# Side-chain replacements in a minibinder against a bacterial phosphatase domain

The surface covered by the binder consisted mainly of loops rich in proline and aromatic residues, bordered by helix and strand. It belonged to a bacterial phosphotyrosine protein phosphatase I domain-containing protein. All structures and binding outcomes described here were computed, not measured.

Target sequence: MKRTRVLFLCTANSARSQMAEAFLRKHGRGSFEPFSAGLKPSEINPLTIEVMRERGIDLEAEGHRSKGLVEEFLKEQVHVGYLITVCGGAEENCPIYPWAGVREFWDLEDPAALEGSRDERLALFREVRDRIESRVMDFVEEHSQNSRREPD

Starting binder sequence: EYEKLLEAIRKGELNLEDYLEEGYEVYSNYDPRTNSVDFAIDGSEYVYRLDKDKKTITAYELLEEVEEYTLSEEQIQSVLDQLAKAEELKRRRQ

Backbone model:
């Protein structure tokens, strides 16, 4: 069975897109080949790692890393079925990418933008994590009803 | 290369069927949030964005804009018709 490639994109590839990639791998029942990238890659946020571990997902053991959109996808002209931008609020974060079948936008807050105590920041990371998990499960359900028939 | 494609667009003379007949693939997608179409022809390092709201056609090399023109509604529709025709022809070939 062919897997549908899905590229999750945010700015730094440090939180939201990492969570989305991992949840699609977990909940996608082998139907998807998830990736993530950032326009300005950095490191995975330690709070991302922590809140994902609370859901039984060890990003480090799974080999997750922050990746550059240009270096790993645009230059290689990687074809994907879906390009999903998971940045919150900003409509301007829409990079040129002709090799996507469908573009989607998941309007999510940047959990790393909050200044506050560790507990306050962690609470926001958990909230965003749970929203992403729910949205990924909806996406999987929606996609299971929309299968591309291969013409011969 | 991008100069010839942009000039053809400006003249209303873009013909994607010729590329398909020569064995080149044409890729495109529409984003309703920005009302724009990104497209590319296989084998080219250039990609293009047709922005229907700004009424522009822009050529990019990776993420860097290399040329941009303002288009009339007729020029925009001509590009959209060519992209739709190319997609239809690709599906029939399958």
């Amino acid at each position: 069975m062919k897997r549908t490639r899905v590229l999750f994109l945010c700015t730094a590839n440090s939180a939201r897109s990492q969570m989305a990639e991992a949840f699609l791998r977990k909940h996608g029942r082998g139907s998807f080949e998830p990736f993530s990238a950032g326009l300005k890659p950095s490191e995975i946020n330690p709070l991302t790692i922590e809140v994902m571990r609370e859901r039984g997902i060890d990003l480090e053991a799974e080999g997750h890393r922050s990746k550059g959109l240009v270096e790993e996808f645009l230059k290689e002209q990687v074809h994907v079925g879906y390009l999903i931008t998971v940045c919150g609020g900003a409509e301007e974060n829409c990079p040129i990418y002709p090799w996507a079948g469908v573009r989607e936008f998941w309007d999510l807050e940047d959990p790393a933008a909050l200044e506050g105590s560790r507990d306050e920041r962690l609470a926001l990371f958990r909230e965003v994590r749970d929203r992403i998990e729910s949205r990924v499960m909806d996406f999987v359900e929606e996609h299971s009803q929309n299968s591309r028939r291969e013409p011969d | 290369e991008y100069e010839k494609l942009l000039e053809a667009i400006r003249k209303g003379e873009l013909n994607l069927e010729d590329y398909l007949e020569e064995g080149y693939e044409v890729y495109s997608n529409y984003d309703p949030r920005t009302n724009s179409v990104d497209f590319a022809i296989d084998g080219s390092e250039y990609v293009y964005r047709l922005d229907k709201d700004k009424k522009t056609i822009t050529a990019y090399e990776l993420l860097e804009e290399v040329e941009e023109y303002t288009l009339s509604e007729e020029q925009i529709q001509s590009v959209l018709d060519q992209l739709a025709k190319a997609e239809e022809l690709k599906r029939r070939r399958q």

The 94-residue binder laid four strands and their adjoining loops over the target's Cys94 to Ala100 loop and nearby Arg103. Each mutant was made from the running best and compared with it. Replaced residues always belong to the binder.

## Mutant 1: p.Leu62Lys

Following p.Leu62Lys, the target was predicted to be bound far more weakly than by the running best, the starting design. Loop residue Leu62 had rested against the target's Leu74 and Lys75, whereas the mutant had no reliable placement. Lysine probably suited this site poorly, bringing a positive charge to a hydrophobic contact beside another lysine.

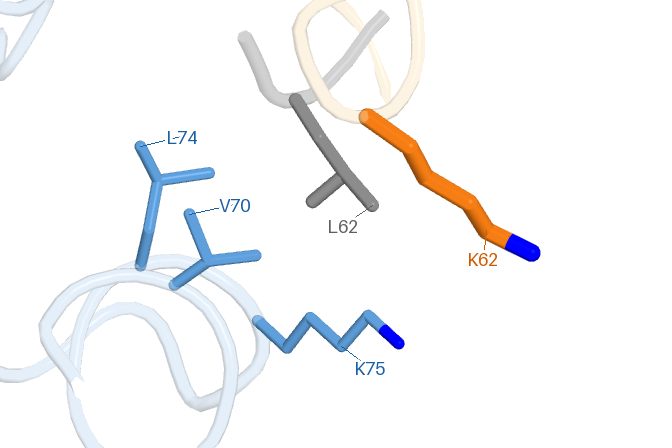
The p.Leu62Lys site with Val70, Leu74 and Lys75; in all close-ups, old side chains are gray, new ones orange and target residues blue. In every panel, a dashed line is a polar contact in that particular model; the text goes by what most predictions agree on, which may be fewer bonds.

## Mutant 2: p.Thr34Phe, p.Leu62Tyr, p.Leu63Tyr

Built from the running best with p.Thr34Phe, p.Leu62Tyr and p.Leu63Tyr, this mutant was the weaker predicted binder. Among these loop residues, Phe34 lost threonine's contact with target Cys94, Tyr62 retained Leu74 and Lys75, and Tyr63 kept Val70 but lost Leu74. Binder Asn29 also gave up hydrogen bonds to Pro98 and Arg103. The rings may have fitted less closely, although no single replacement could be blamed.

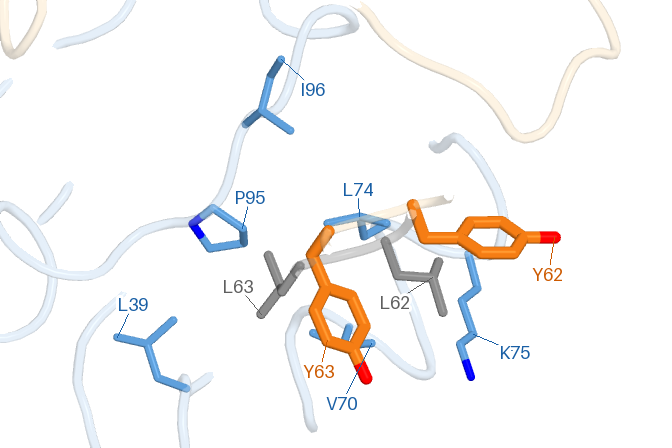
The p.Leu62Tyr and p.Leu63Tyr sites with target Val70, Leu74 and Lys75.

## Mutant 3: p.Asn29Leu

Taken alone, p.Asn29Leu was expected to make binding less tight. Asn29, in the first strand, had formed hydrogen bonds to target Arg103 and the backbone of Tyr97, Pro98 and Ala100. Leucine lay against Pro98, Ala100, Val102 and Arg103 but could supply none of those bonds, suggesting that packing did not compensate for unpaired polar groups.

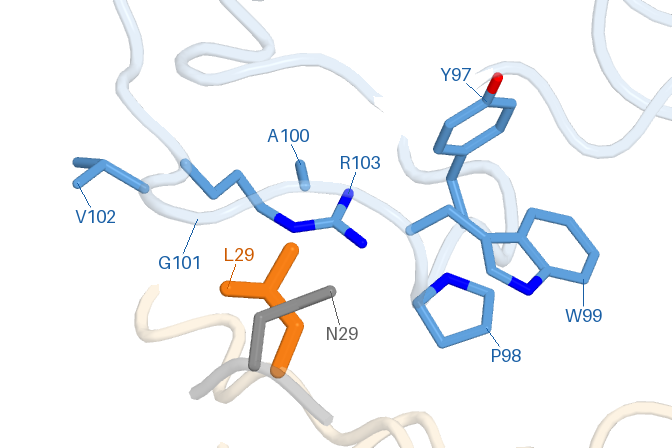
The p.Asn29Leu site with target Tyr97, Pro98, Ala100 and Arg103.

## Mutant 4: p.Tyr27Trp, p.Asn29Met, p.Asp31Glu

Bearing p.Tyr27Trp, p.Asn29Met and p.Asp31Glu in its first strand, the binder had much lower predicted affinity. Trp27 kept tyrosine's contacts with target His79 and Trp99 and added a hydrogen bond to His79, while Glu31 gained a salt bridge to Arg103. Met29, however, lost asparagine's hydrogen bonds, and binder Asp38 and Arg49 each lost one to the target backbone. These losses plausibly outweighed the gains.

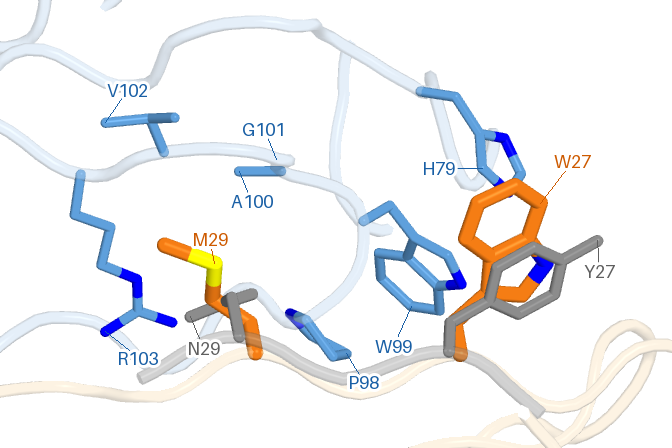
The p.Asn29Met and p.Tyr27Trp sites with target His79, Trp99, Ala100 and Arg103.

## Mutant 5: p.Asn29Asp, p.Thr34Leu, p.Leu62Trp

After p.Asn29Asp, p.Thr34Leu and p.Leu62Trp, predicted binding fell far below that of the running best. No dependable complex emerged, leaving the cause uncertain. Aspartate, unlike asparagine, cannot donate hydrogen bonds to backbone carbonyls, and the larger loop residues might have crowded target Cys94 or Leu74.

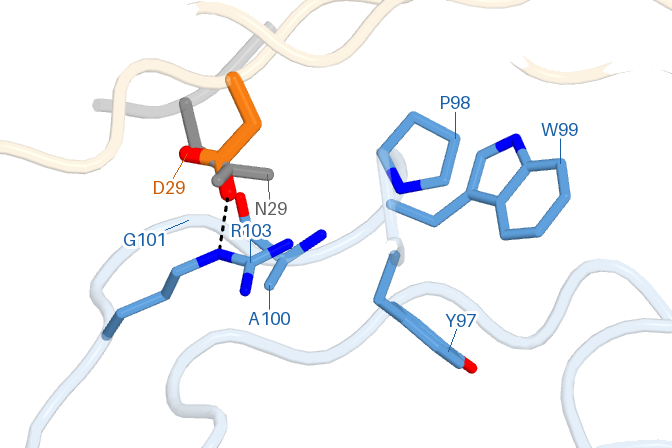
The p.Asn29Asp site with target Tyr97, Pro98, Ala100 and Arg103.

## Mutant 6: p.Tyr60Val

The p.Tyr60Val mutant, derived from the running best, was by far the weaker binder in the prediction. Tyr60, in the fourth strand, had leaned on target Ile96. The mutant could not be positioned with confidence, perhaps because valine was too short to cover that hydrophobic side chain.

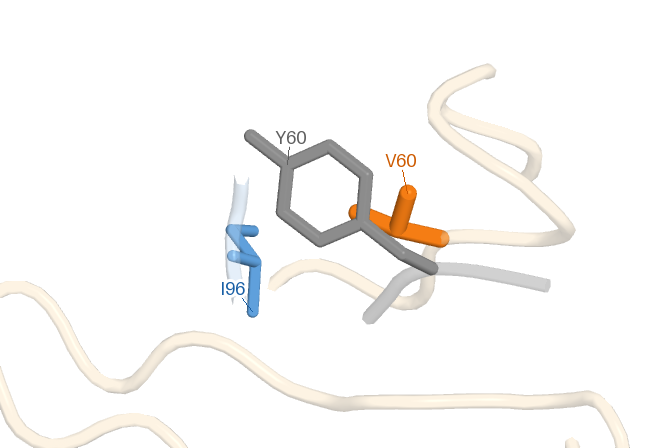
The p.Tyr60Val site with target Ile96.

## Mutant 7: p.Asn29Ser

On its own, p.Asn29Ser was expected to tighten binding, and the mutant became the running best. Serine kept the hydrogen bonds to target Arg103 and the Ala100 backbone, gave up those to Tyr97 and Pro98, and nestled against Pro98 and Ala100. Binder Arg33 gained a bond to the Asn93 backbone. A smaller polar side chain may have let the strand sit more comfortably, with fit mattering more than the number of bonds.

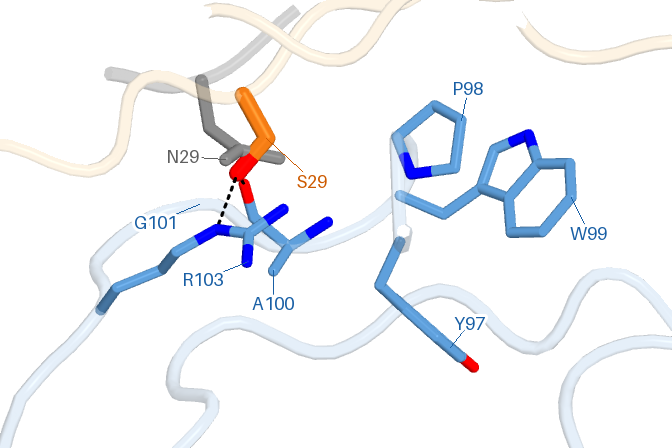
The p.Asn29Ser site with target Pro98, Ala100 and Arg103.

## Mutant 8: p.Ala40Phe

Carrying p.Ala40Phe, the binder was predicted to hold the target far less strongly. Ala40, in the second strand, had sat against target Pro98 and Trp99. The mutant yielded no trustworthy arrangement, consistent with there being room for a methyl group but not a phenyl ring.

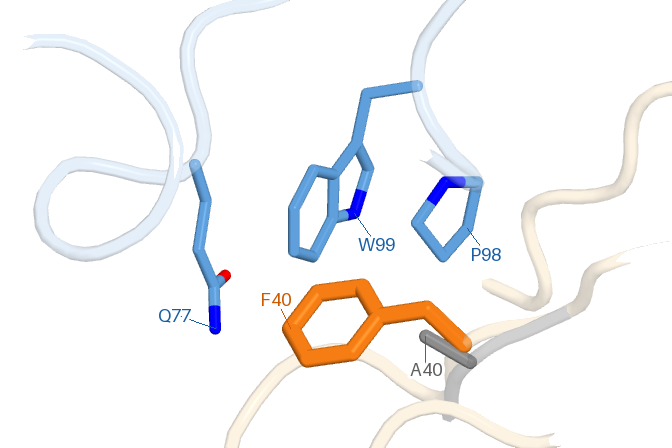
The p.Ala40Phe mutant laid onto the earlier design's pose, with target Gln77, Pro98 and Trp99.

## Mutant 9: p.Arg33Leu, p.Asp38Gly, p.Leu62Lys

Following p.Arg33Leu, p.Asp38Gly and p.Leu62Lys, modelled binding was much poorer, and the binder's position was unresolved. Arg33 had reached from its loop to target Asn93, Cys94 and Phe105. Asp38, in the second strand, had paired with Arg103 and bonded to the Tyr97 backbone, which a glycine cannot do through a side chain. Since p.Leu62Lys had already been damaging alone, the other replacements could not be judged.

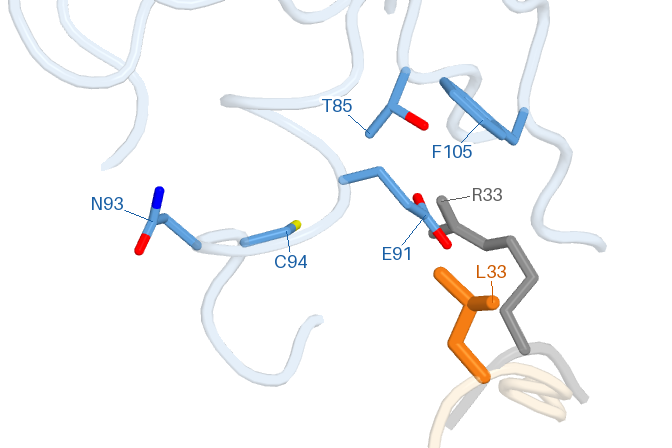
The p.Arg33Leu site with target Asn93, Cys94 and Phe105.

## Mutant 10: p.Tyr27Ser, p.Ser29Val, p.Asp38Tyr

Made with p.Tyr27Ser, p.Ser29Val and p.Asp38Tyr, this mutant was a far weaker predicted binder than the running best. It had no credible docking. Together, the replacements removed the ring facing target His79 and Trp99, the hydroxyl bonded to Ala100, and the charge paired with Arg103; any of these could have mattered.

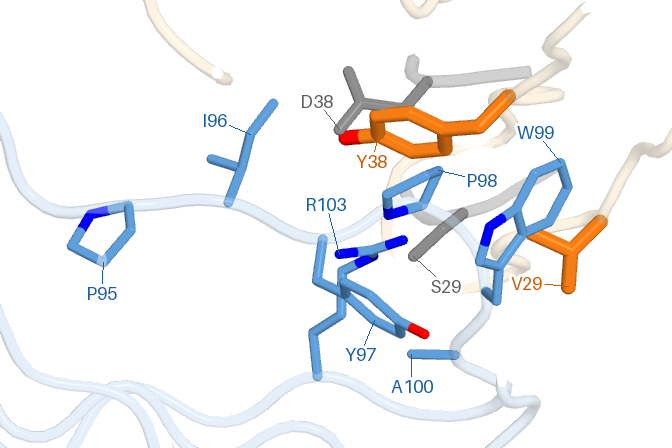
The p.Asp38Tyr and p.Ser29Val sites with target Tyr97, Pro98, Ala100 and Arg103.

## Mutant 11: p.Tyr30Phe, p.Asp38Lys, p.Ser44Tyr

Taken together, p.Tyr30Phe, p.Asp38Lys and p.Ser44Tyr were expected to loosen binding greatly, and no reliable complex was obtained. Strand residue Tyr30 and loop residue Ser44 had only grazed target Arg103 and Gln77, respectively. Charge reversal at position 38, beside Arg103, was therefore the likeliest cause, although it was not tested separately.

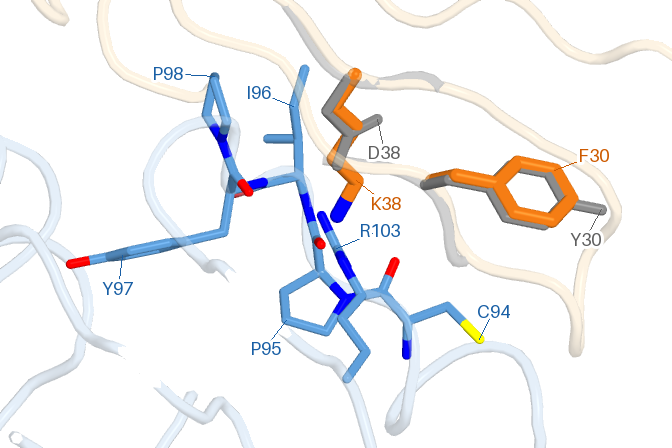
The p.Asp38Lys and p.Tyr30Phe sites, laid onto the earlier design's pose, with target Tyr97, Pro98 and Arg103.

## Mutant 12: p.Val26Ile, p.Ser28Lys, p.Thr34Ile

Bearing p.Val26Ile, p.Ser28Lys and p.Thr34Ile, the binder had higher predicted affinity and became the running best. In the first strand, position 26 still made no lasting contact and position 28 still only brushed target Pro98 and Ala100. Ile34 met Cys94 as threonine had, though with a more hydrophobic side chain, and binder Arg33 lost its bond to Asn93. The contacts did not explain the gain.

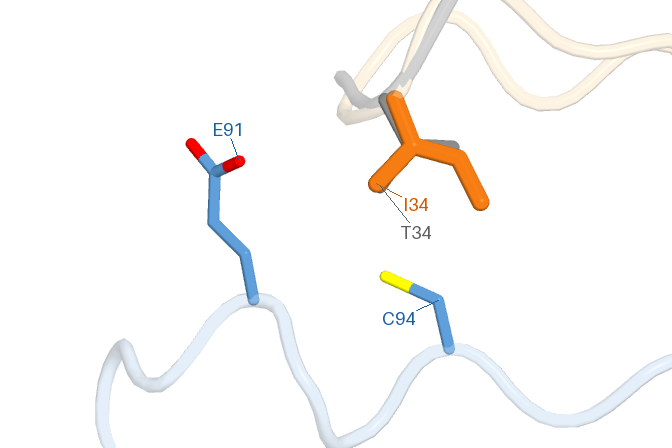
The p.Thr34Ile site with target Glu91 and Cys94.

## Mutant 13: p.Tyr27Phe, p.Ser29Tyr, p.Arg33Glu

After p.Tyr27Phe, p.Ser29Tyr and p.Arg33Glu, the target was predicted to be bound far less well, with no convincing binding geometry. Phe27 preserved an aromatic ring, while Glu33 reversed the charge of a residue touching target Cys94 and Phe105. Tyrosine may have been too large for serine's niche beside Pro98 and Ala100, but the effects were inseparable.

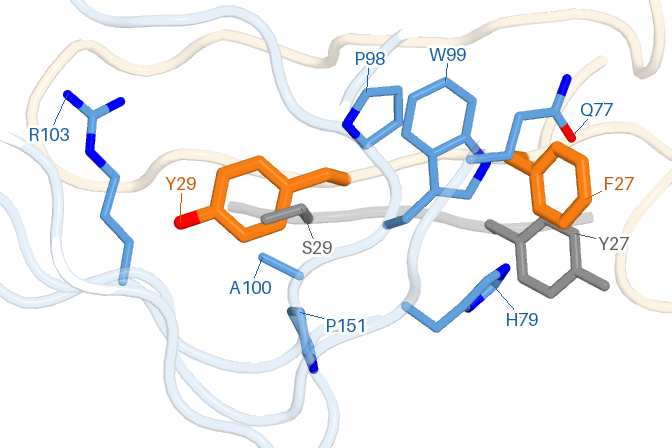
The p.Ser29Tyr and p.Tyr27Phe sites with target His79, Pro98, Trp99 and Ala100.

## Mutant 14: p.Glu1Arg, p.Ser29Val, p.Asp38Ser

Built with p.Glu1Arg, p.Ser29Val and p.Asp38Ser, the mutant was much the weaker computed binder and could not be placed reliably. The terminal Glu1 had made no persistent target contact. The other replacements removed a hydroxyl and a carboxylate that had both engaged target Arg103, which offered the more plausible explanation.

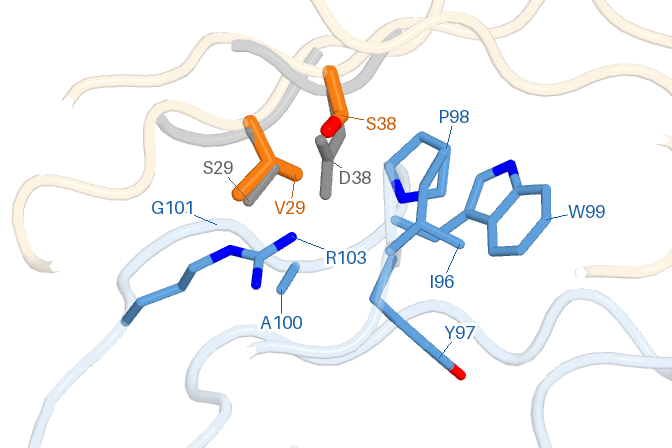
The p.Asp38Ser and p.Ser29Val sites, laid onto the earlier design's pose, with target Tyr97, Ala100 and Arg103.

## Mutant 15: p.Lys28Ile, p.Val47Trp, p.Tyr48Trp

In combination, p.Lys28Ile, p.Val47Trp and p.Tyr48Trp were expected to make binding far less tight. Val47, in the third strand, had touched target Ile96, Pro98 and Trp99; tryptophan retained only the first two. Ile28 remained marginal, and Trp48 lost tyrosine's faint contact with Ile96. Binder Ser29 came away from Pro98 and Ala100, suggesting that added bulk had displaced the sheet.

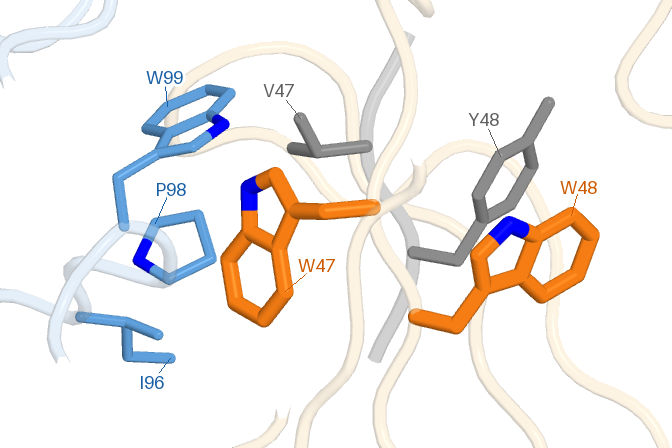
The p.Val47Trp and p.Tyr48Trp sites with target Ile96, Pro98 and Trp99.

## Mutant 16: p.Tyr60Ile

With p.Tyr60Ile, the binder was predicted to bind much less strongly. The tyrosine contact with target Ile96 gave way to an uncertain placement, as it had with valine. Hydrophobicity alone thus seemed insufficient, and the reach or flat face of the ring probably mattered.

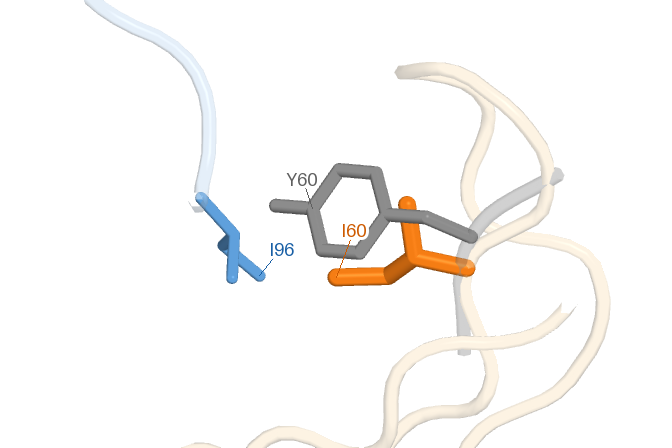
The p.Tyr60Ile site with target Ile96.

## Mutant 17: p.Tyr27Met, p.Phe39Trp, p.Ser44Met

Following p.Tyr27Met, p.Phe39Trp and p.Ser44Met, predicted binding improved, giving a new running best. Met27 kept target His79 and Trp99 and also reached Pro98, which Trp39, like phenylalanine, only skimmed. In the adjacent binder loop, the Gly43 and Met44 backbones gained hydrogen bonds to Gln77, and Asp42 bonded to His79 and Trp99, although Ala40 lost contact with Trp99. Flexible methionine at position 27 may have allowed that loop to approach, but no replacement was isolated.

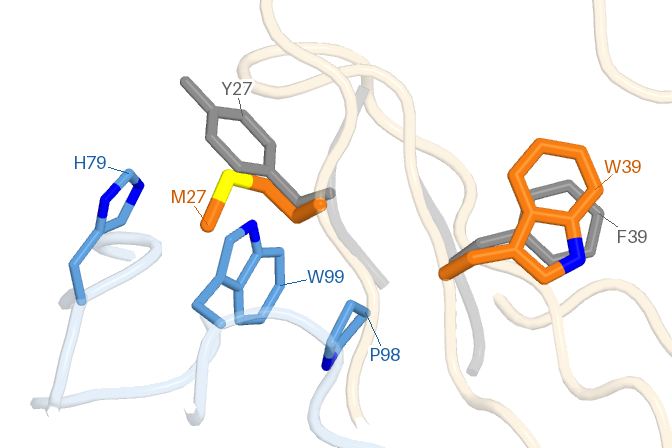
The p.Tyr27Met and p.Phe39Trp sites with target His79, Pro98 and Trp99.

## Mutant 18: p.Ser29Pro

Derived from the running best, the p.Ser29Pro mutant was a far weaker predicted binder. Proline touched target Pro98, Ala100 and Arg103 but lacked serine's hydrogen bonds. Binder Tyr30 formed new backbone bonds with Gly101 and Arg103, while Asp38 and Arg49 lost theirs to Tyr97 and Pro95. The strand had apparently shifted at the expense of the central contacts.

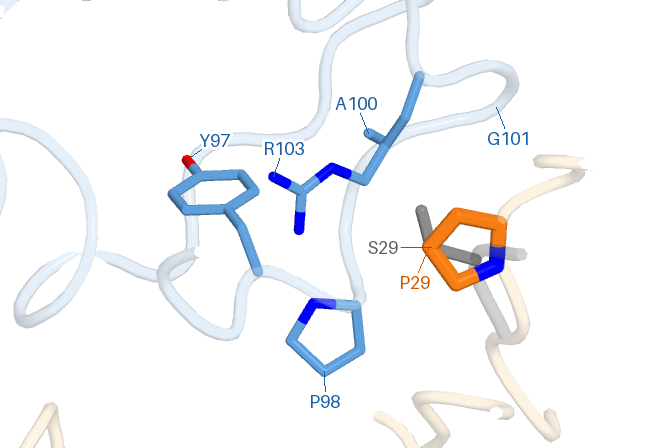
The p.Ser29Pro site with target Pro98, Ala100, Gly101 and Arg103.

## The final design and the preferences of the target

The best design overall was mutant 17, which carried p.Val26Ile, p.Tyr27Met, p.Ser28Lys, p.Asn29Ser, p.Thr34Ile, p.Phe39Trp and p.Ser44Met. Its interface was modelled with confidence, and its predicted binding far exceeded that of the starting design.

Final binder sequence: EYEKLLEAIRKGELNLEDYLEEGYEIMKSYDPRINSVDWAIDGMEYVYRLDKDKKTITAYELLEEVEEYTLSEEQIQSVLDQLAKAEELKRRRQ

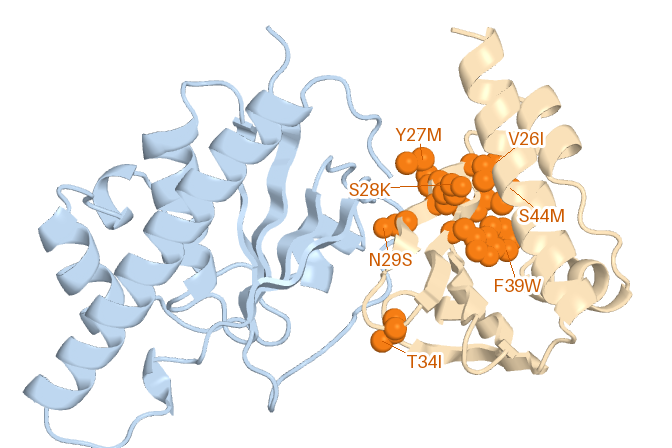
The final complex, with the target pale blue, the binder pale orange and side chains differing from the start shown as orange spheres.

The predictions favored a close fit around the target's Ile96, Pro98 and Trp99, provided by a small Ala40, a compact Val47, an aromatic Tyr60 and a flexible Met27. At binder position 29, a small hydrogen-bonding side chain was preferred, with serine ahead of asparagine. Target Arg103 was met by the acidic Asp31 and Asp38, while Asp38 and Arg49 bonded to the loop backbone, although the evidence for Asp38 came only from combined replacements.

At the margins, the favored design placed Leu62 and Leu63 on the target's Val70, Leu74 and Lys75, set Ile34 against Cys94, and offered polar groups at positions 42 to 44 to Gln77, His79 and Trp99. The predictions argued against nonpolar residues at position 29, bulk at 40, short branched residues at 60 and lysine at 62. Less directly, they also disfavored a large ring at 47 and loss of the negative charge at 38.